# Recognizing a mixed surface on an EthD domain

A binder for this site on an EthD domain-containing protein from Dothideomycetes faces a problem of mixed chemistry. Aromatic and aliphatic side chains lie beside charged ones, so covering the nonpolar surface risks stripping water from groups that then need new partners.

Target sequence: MVYSIILFCSRKPGISPAEFKDHWENKHVPLLKSVTGPHFPLAHTRRYISRSEGGAGTLVGLSAGDDRTANPPAVLVGNPEEIDWDGFAELTFKDELHFRKFFAIVNEPDAAARIREDEEMFSDSNKLKVIVVGDTRSTERD

Starting minibinder, 70 residues: SDPFRPYEIAARLMESLAERMEEKGYDGTAKYRHLVRIYREHKRALERKDRAAAERLLREFQKLEHLRFL

Predicted complex (target, then binder):
Amino acid sequence: MVYSIILFCSRKPGISPAEFKDHWENKHVPLLKSVTGPHFPLAHTRRYISRSEGGAGTLVGLSAGDDRTANPPAVLVGNPEEIDWDGFAELTFKDELHFRKFFAIVNEPDAAARIREDEEMFSDSNKLKVIVVGDTRSTERD
Amino acid sequence: SDPFRPYEIAARLMESLAERMEEKGYDGTAKYRHLVRIYREHKRALERKDRAAAERLLREFQKLEHLRFL
Repeated sequence: MVYSIILFCSRKPGISPAEFKDHWENKHVPLLKSVTGPHFPLAHTRRYISRSEGGAGTLVGLSAGDDRTANPPAVLVGNPEEIDWDGFAELTFKDELHFRKFFAIVNEPDAAARIREDEEMFSDSNKLKVIVVGDTRSTERD
Repeated sequence: SDPFRPYEIAARLMESLAERMEEKGYDGTAKYRHLVRIYREHKRALERKDRAAAERLLREFQKLEHLRFL
């Protein structure tokens, strides 16, 4: 039975949603893959929420570092202010043992230092949320 | 559902991290081993629904919980 976690990641103050996505895709995930080698997840799937450009914050000239309203999320239902993250990733492992090995590798001191340094280039680590998936169900159209 | 699942998961992660660090010759595993021991010592408090003991366990995890990764 596969073992999955979900990460909710917020962009670093002062960067755009596009810069956040570019760094995670082209710098951070490759670093993670190189550090973990054969213990990389079976799948590392990132989803970025849709955000408008030129929102109300842009019109009022808010600084990029403090402006969570410059690029509001496209929320169809609910309070947009509750969406304080910019993307989420699902990491799927073969089993819990695979996840535990991955965790230990990325958190040993030398690896953790490299990963943290890169995270600080694009993410707000104080807002990181990580949850364990209890069950995965899917239904497909015939 | 198992209300102790989050504490059990965290303890297993800390134990796996400590084991790898020791295998690789790193110092500084005592804090992770301490957390595993705290979980095991307080597991009965959680099972008997002792709220005060469960809250103390959560505070000990939070003192050591700086999630690095992922």

All structures are computed rather than measured, as is each verdict on whether binding improves, weakens or holds. Each design is made from, and compared with, the best so far, called the parent.

## 1. R5A/L70I

R5A/L70I ranks far worse than the starting design. In the parent, Arg5 of the first helix only grazes target Tyr3 and Glu96, while the terminal Leu70 rests against target Leu7. The variant cannot be placed reliably on the target, leaving the loss unexplained.

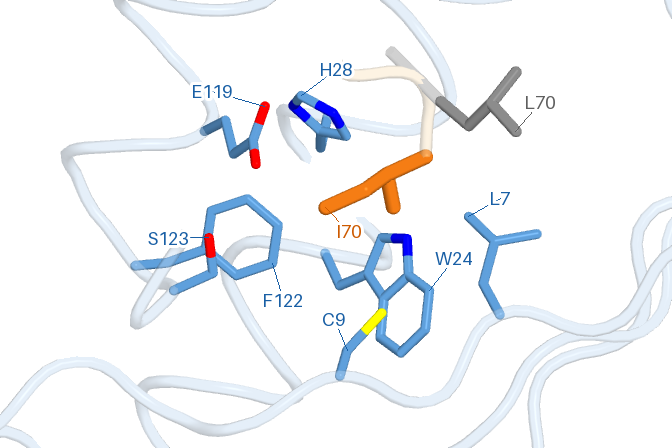
L70I near target Leu7, Cys9 and Trp24, with the old side chain gray, the new one orange and target residues blue. The close-ups each come from a single predicted structure, whose polar contacts are dashed; the text follows the consensus of the predictions, so the two can differ.

## 2. R20L/Y26W/L70R

R20L/Y26W/L70R underperforms in silico. Binder Leu20 keeps arginine's packing but not its salt bridge to target Glu108, and Trp26 loses tyrosine's hydrogen bond to target Asp110. Binder Arg70 gains a salt bridge to target Glu119 and hydrogen bonds to His28 and Ser123. These gains may not repay the lost bonds and the cost of partly burying a charge.

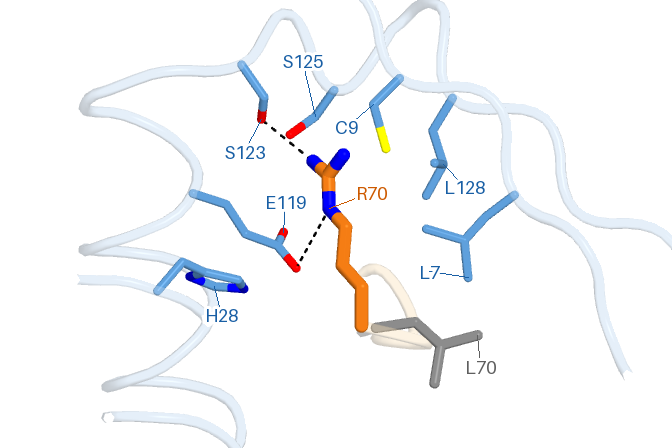
L70R among target Leu7, His28, Glu119 and Ser123.

## 3. R20L/E22A/L70I

R20L/E22A/L70I is expected to enhance affinity greatly and becomes the parent. Where Leu70 met only target Leu7, Ile70 also reaches a pocket including Cys9, Trp24, His28 and Phe122. Binder Leu20 gives up the salt bridge but still covers target Ala104 and Ile105, a plausible match for a nonpolar side chain. Binder position 22 makes no lasting contact either way. No single substitution can take the credit.

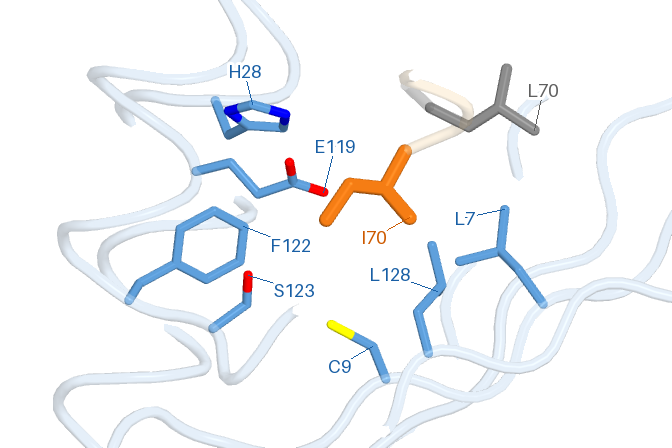
L70I with target Leu7, Cys9, His28 and Phe122.

## 4. L13F/S16Y/E65D

L13F/S16Y/E65D underperforms badly in silico, and no dependable binding geometry emerges. The parent's Leu13 lies against target Phe99, Arg100 and Phe103, its Ser16 hydrogen-bonds to Arg100, and its Glu65 pairs with target Arg116. Two added rings may crowd the first helix off this surface.

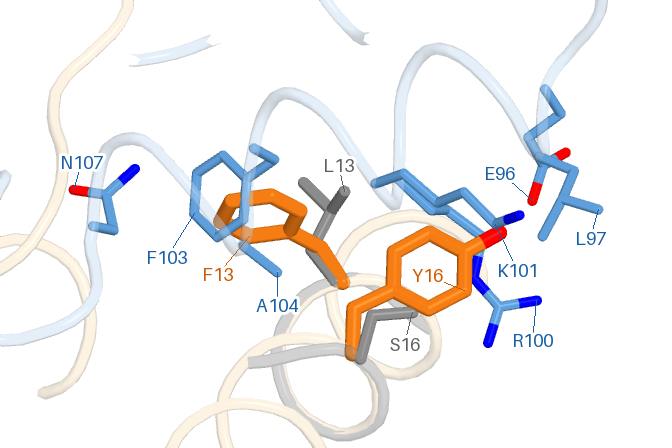
S16Y and L13F overlaid on the parent's pose, near target Arg100, Phe103 and Ala104.

## 5. R12T/F61I

With R12T/F61I, the design ranks far worse, and its placement is uncertain. In the parent, Arg12 forms a salt bridge with target Glu96, and Phe61 of the third helix meets target Phe103. Threonine cannot supply the charge, nor isoleucine the ring, so either loss could matter.

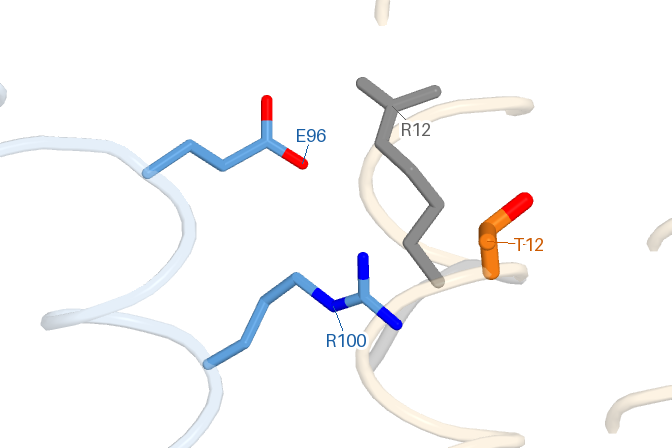
R12T overlaid on the parent's pose, beside target Glu96 and Arg100.

## 6. L13G/S16Y/R68Y

L13G/S16Y/R68Y is expected to reduce affinity sharply, and no convincing complex forms in the model. Glycine removes the side chain facing target Phe99 and Phe103 and may loosen the helix. The tyrosines replace the serine bonded to target Arg100 and the tail arginine paired with target Glu119, so several attachments are at risk together.

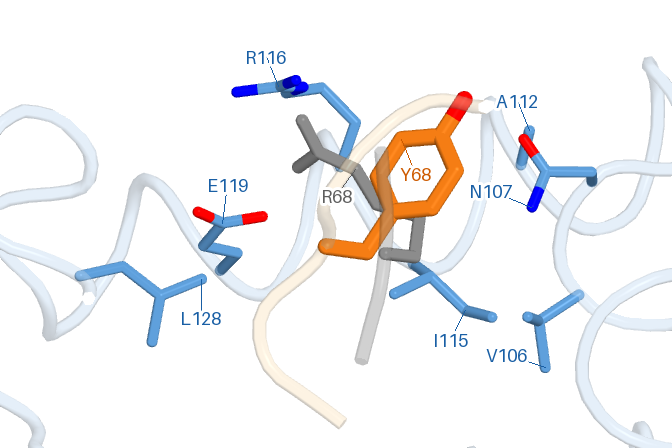
R68Y near target Asn107, Arg116 and Glu119.

## 7. A30P/R68Q

A30P/R68Q ranks about level with the parent, which is retained. Binder position 30, in the second helix, has no steady contact before or after. Gln68 loses the salt bridge to target Glu119 but keeps the backbone hydrogen bond to Asn107 and most of the packing, suggesting that the charge is dispensable here.

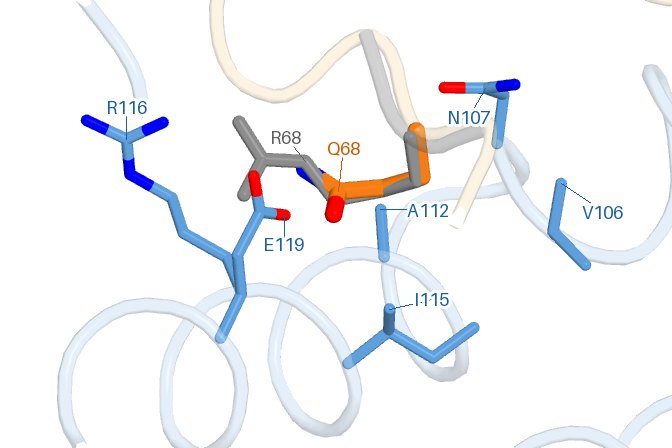
R68Q beside target Asn107, Ile115, Arg116 and Glu119.

## 8. R12I/I70Y

A large drop in affinity is expected from R12I/I70Y. Binder Ile12 still touches target Arg100 but loses Glu96 altogether. Binder Tyr70 stays in the pocket, adding a hydrogen bond to target Ser123 and leaving Trp24. As in design 5, the missing salt bridge is a suspect, though the bulkier terminus may contribute.

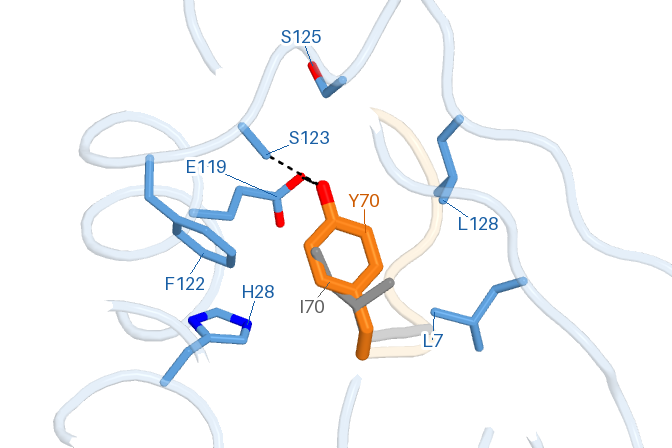
I70Y among target Leu7, His28, Phe122 and Ser123.

## 9. L64A/E65F

L64A/E65F outperforms the parent in silico and is carried forward. Both positions lie in the binder's third helix. Leu64 made no steady contact, Glu65 paired with target Arg116, and neither replacement engages the target consistently. Binder Arg12 gains a backbone hydrogen bond to target Arg100, but the contacts offer no clear explanation.

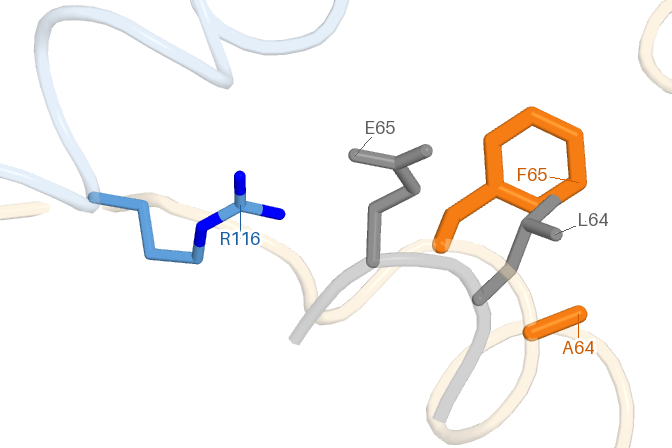
E65F and L64A with target Arg116.

## 10. L13W/M21Y/R68I

L13W/M21Y/R68I ranks far worse. Binder Trp13 trades target Arg100 for Val132, Tyr21 keeps methionine's contact with target Pro109, and Ile68 loses the salt bridge to target Glu119. Binder Arg12 and Leu17 also release target Arg100 and Phe103, respectively. Since design 7 tolerates losing that salt bridge, displacement of the helix by tryptophan is a plausible cause.

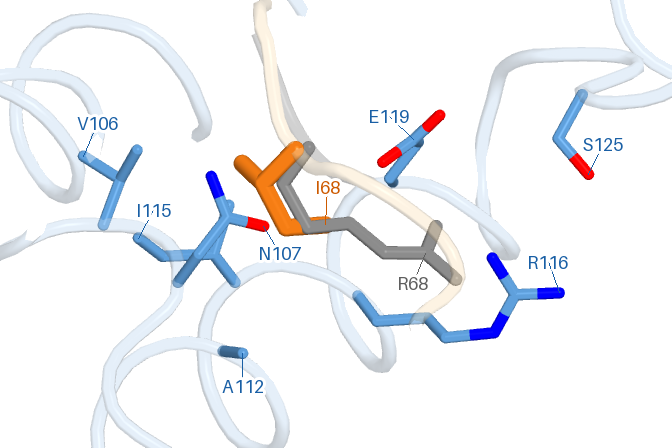
R68I near target Val106, Asn107, Ile115 and Arg116.

## 11. F4L/L67P

F4L/L67P is expected to leave affinity about unchanged and is not adopted. Binder position 4 stays off the interface, and Pro67 in the tail touches target Phe103 as leucine did. A salt bridge from binder Lys24 to target Glu108 disappears without evident net cost.

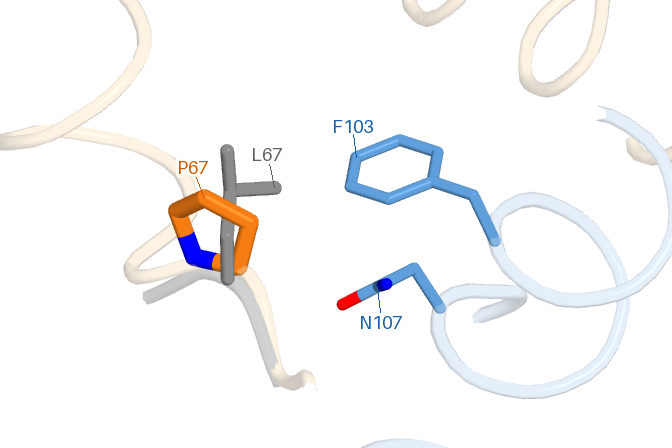
L67P beside target Phe103 and Asn107.

## 12. A22E/I70L

A22E/I70L performs much like the parent in silico, so the parent stays. Binder position 22 remains out of contact. Leu70 retains target Leu7, Cys9 and Glu119, adds Trp24, and shifts its backbone hydrogen bond from target His28 to His44. Reversing these two substitutions costs little, which hints that R20L mattered in design 3, although the background now differs.

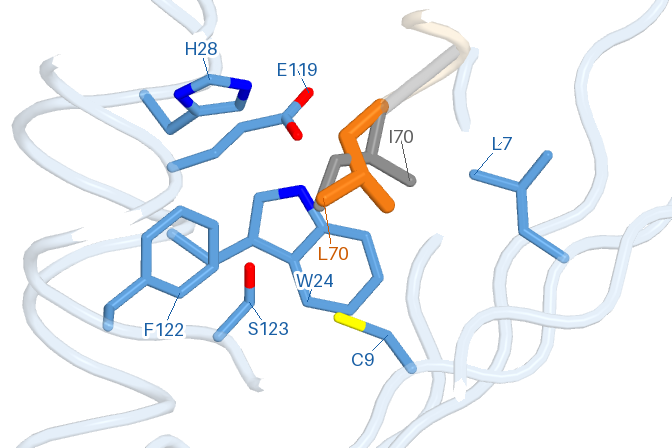
I70L among target Leu7, Cys9, Trp24 and His28.

## 13. L20I/L67P

L20I/L67P ranks about the same and is set aside. Binder Ile20 keeps target Ala104 and Ile105 but loses Glu108, while Pro67 again preserves the contact with target Phe103. Either aliphatic isomer seems adequate at position 20.

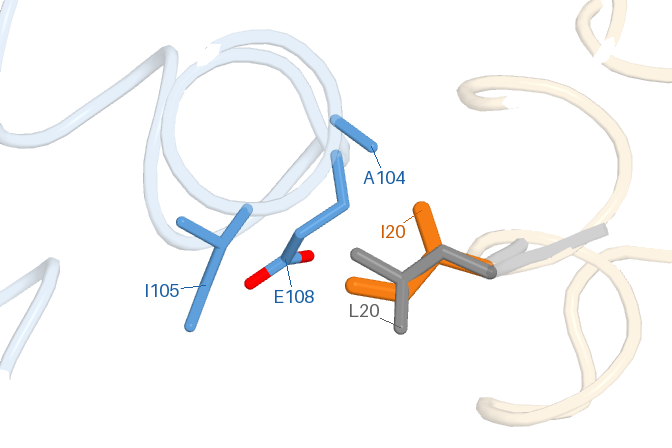
L20I against target Ala104, Ile105 and Glu108.

## 14. D2N/L67P

D2N/L67P is expected to enhance affinity and becomes the parent. Binder position 2 has no stable contact as either residue, Pro67 takes over leucine's contact with target Phe103, and binder Arg68 leaves target Ala112. These contacts do not explain the gain, and proline brought no net benefit with its previous partners.

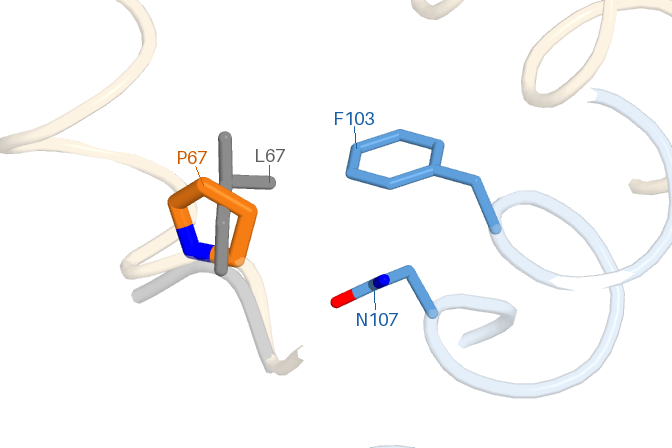
L67P with target Phe103 and Asn107.

## 15. P67F/R68Q/I70L

In silico, P67F/R68Q/I70L underperforms by a wide margin. Binder Phe67 still meets target Phe103, Gln68 loses the salt bridge to target Glu119, and Leu70 moves its backbone bonding from target His28 to Trp24 and His44. R68Q and I70L were each tolerated earlier, so suspicion falls on phenylalanine or on altering several tail positions at once.

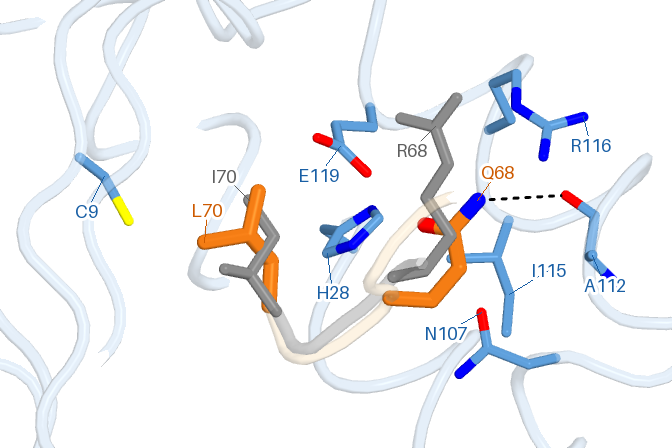
I70L and R68Q near target Cys9, His28, Asn107 and Glu119.

## 16. M21R/Y26W

M21R/Y26W ranks far worse, with no trustworthy model of the complex. The parent's Met21 and loop residue Tyr26 both lean on target Pro109, and the tyrosine hydrogen-bonds to target Glu108 and Asp110. Adding a charge beside the proline or removing the hydroxyl could disrupt this arrangement.

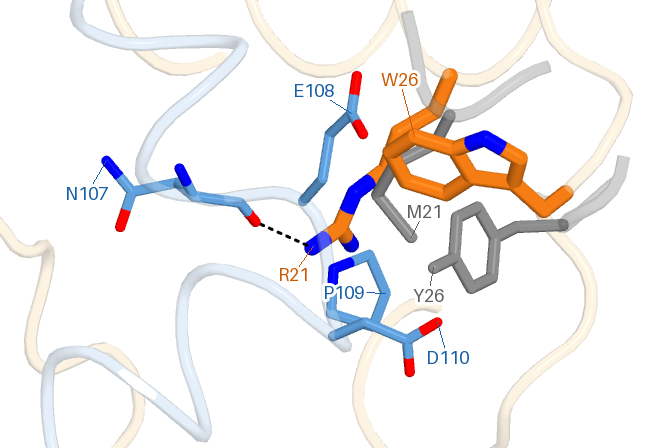
Y26W and M21R near target Glu108, Pro109 and Asp110.

## 17. L17I/Y26W

L17I/Y26W is expected to reduce affinity substantially and is not kept. Binder Ile17 holds target Phe103 and Asn107 but loses Ala104 and Glu108, perhaps because it branches closer to the backbone. Binder Trp26 touches target Glu108 and Pro109 without tyrosine's hydrogen bonds. Every design containing Y26W ranks below its parent, though none tests it alone.

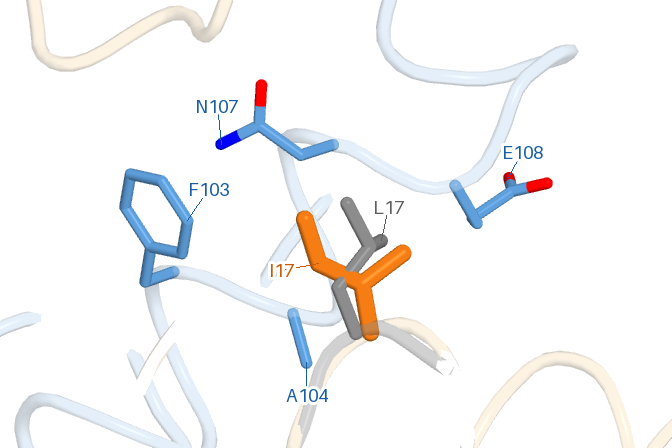
L17I against target Phe103, Ala104, Asn107 and Glu108.

## What this target wants from a binder

Design 14 is the best overall. It carries D2N/R20L/E22A/L64A/E65F/L67P/L70I, ranks far better than the start and has a confidently predicted interface.

Final sequence: SNPFRPYEIAARLMESLAELMAEKGYDGTAKYRHLVRIYREHKRALERKDRAAAERLLREFQKAFHPRFI

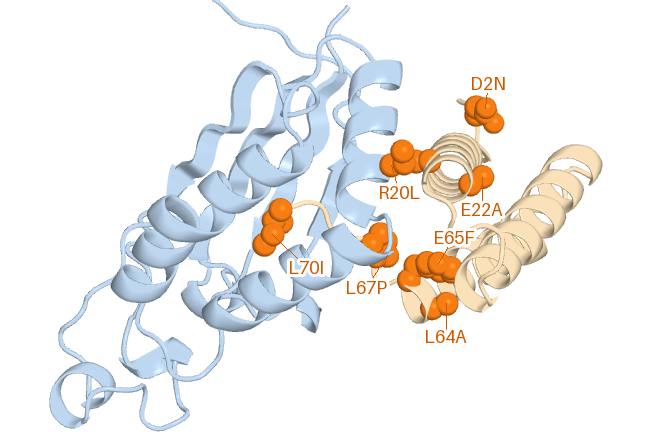
The final complex, with the target pale blue, the binder pale orange and side chains that differ from the start as orange spheres.

The predictions favor a first helix with an aliphatic face: binder Leu13 and Leu17 around target Phe103, leucine or isoleucine at position 20 over target Ala104 and Ile105, and Met21 on target Pro109. Polar partners accompany that face, with binder Arg12 at target Glu96, Ser16 at target Arg100, and Tyr26 at target Glu108 and Asp110.

Binder Phe61, Pro67 and Phe69 add further cover for target Phe103. In the tail, the models favor a residue at 68 that keeps the backbone bond to target Asn107, with arginine preferred and glutamine tolerated in one setting, and isoleucine or leucine at 70 beside target Leu7 and Cys9.

The predictions disfavor aromatic residues at binder positions 13 and 16, tryptophan at 26, loss of Arg12 and wholesale changes to the tail. Because the substitutions come in groups, each of these preferences remains an inference.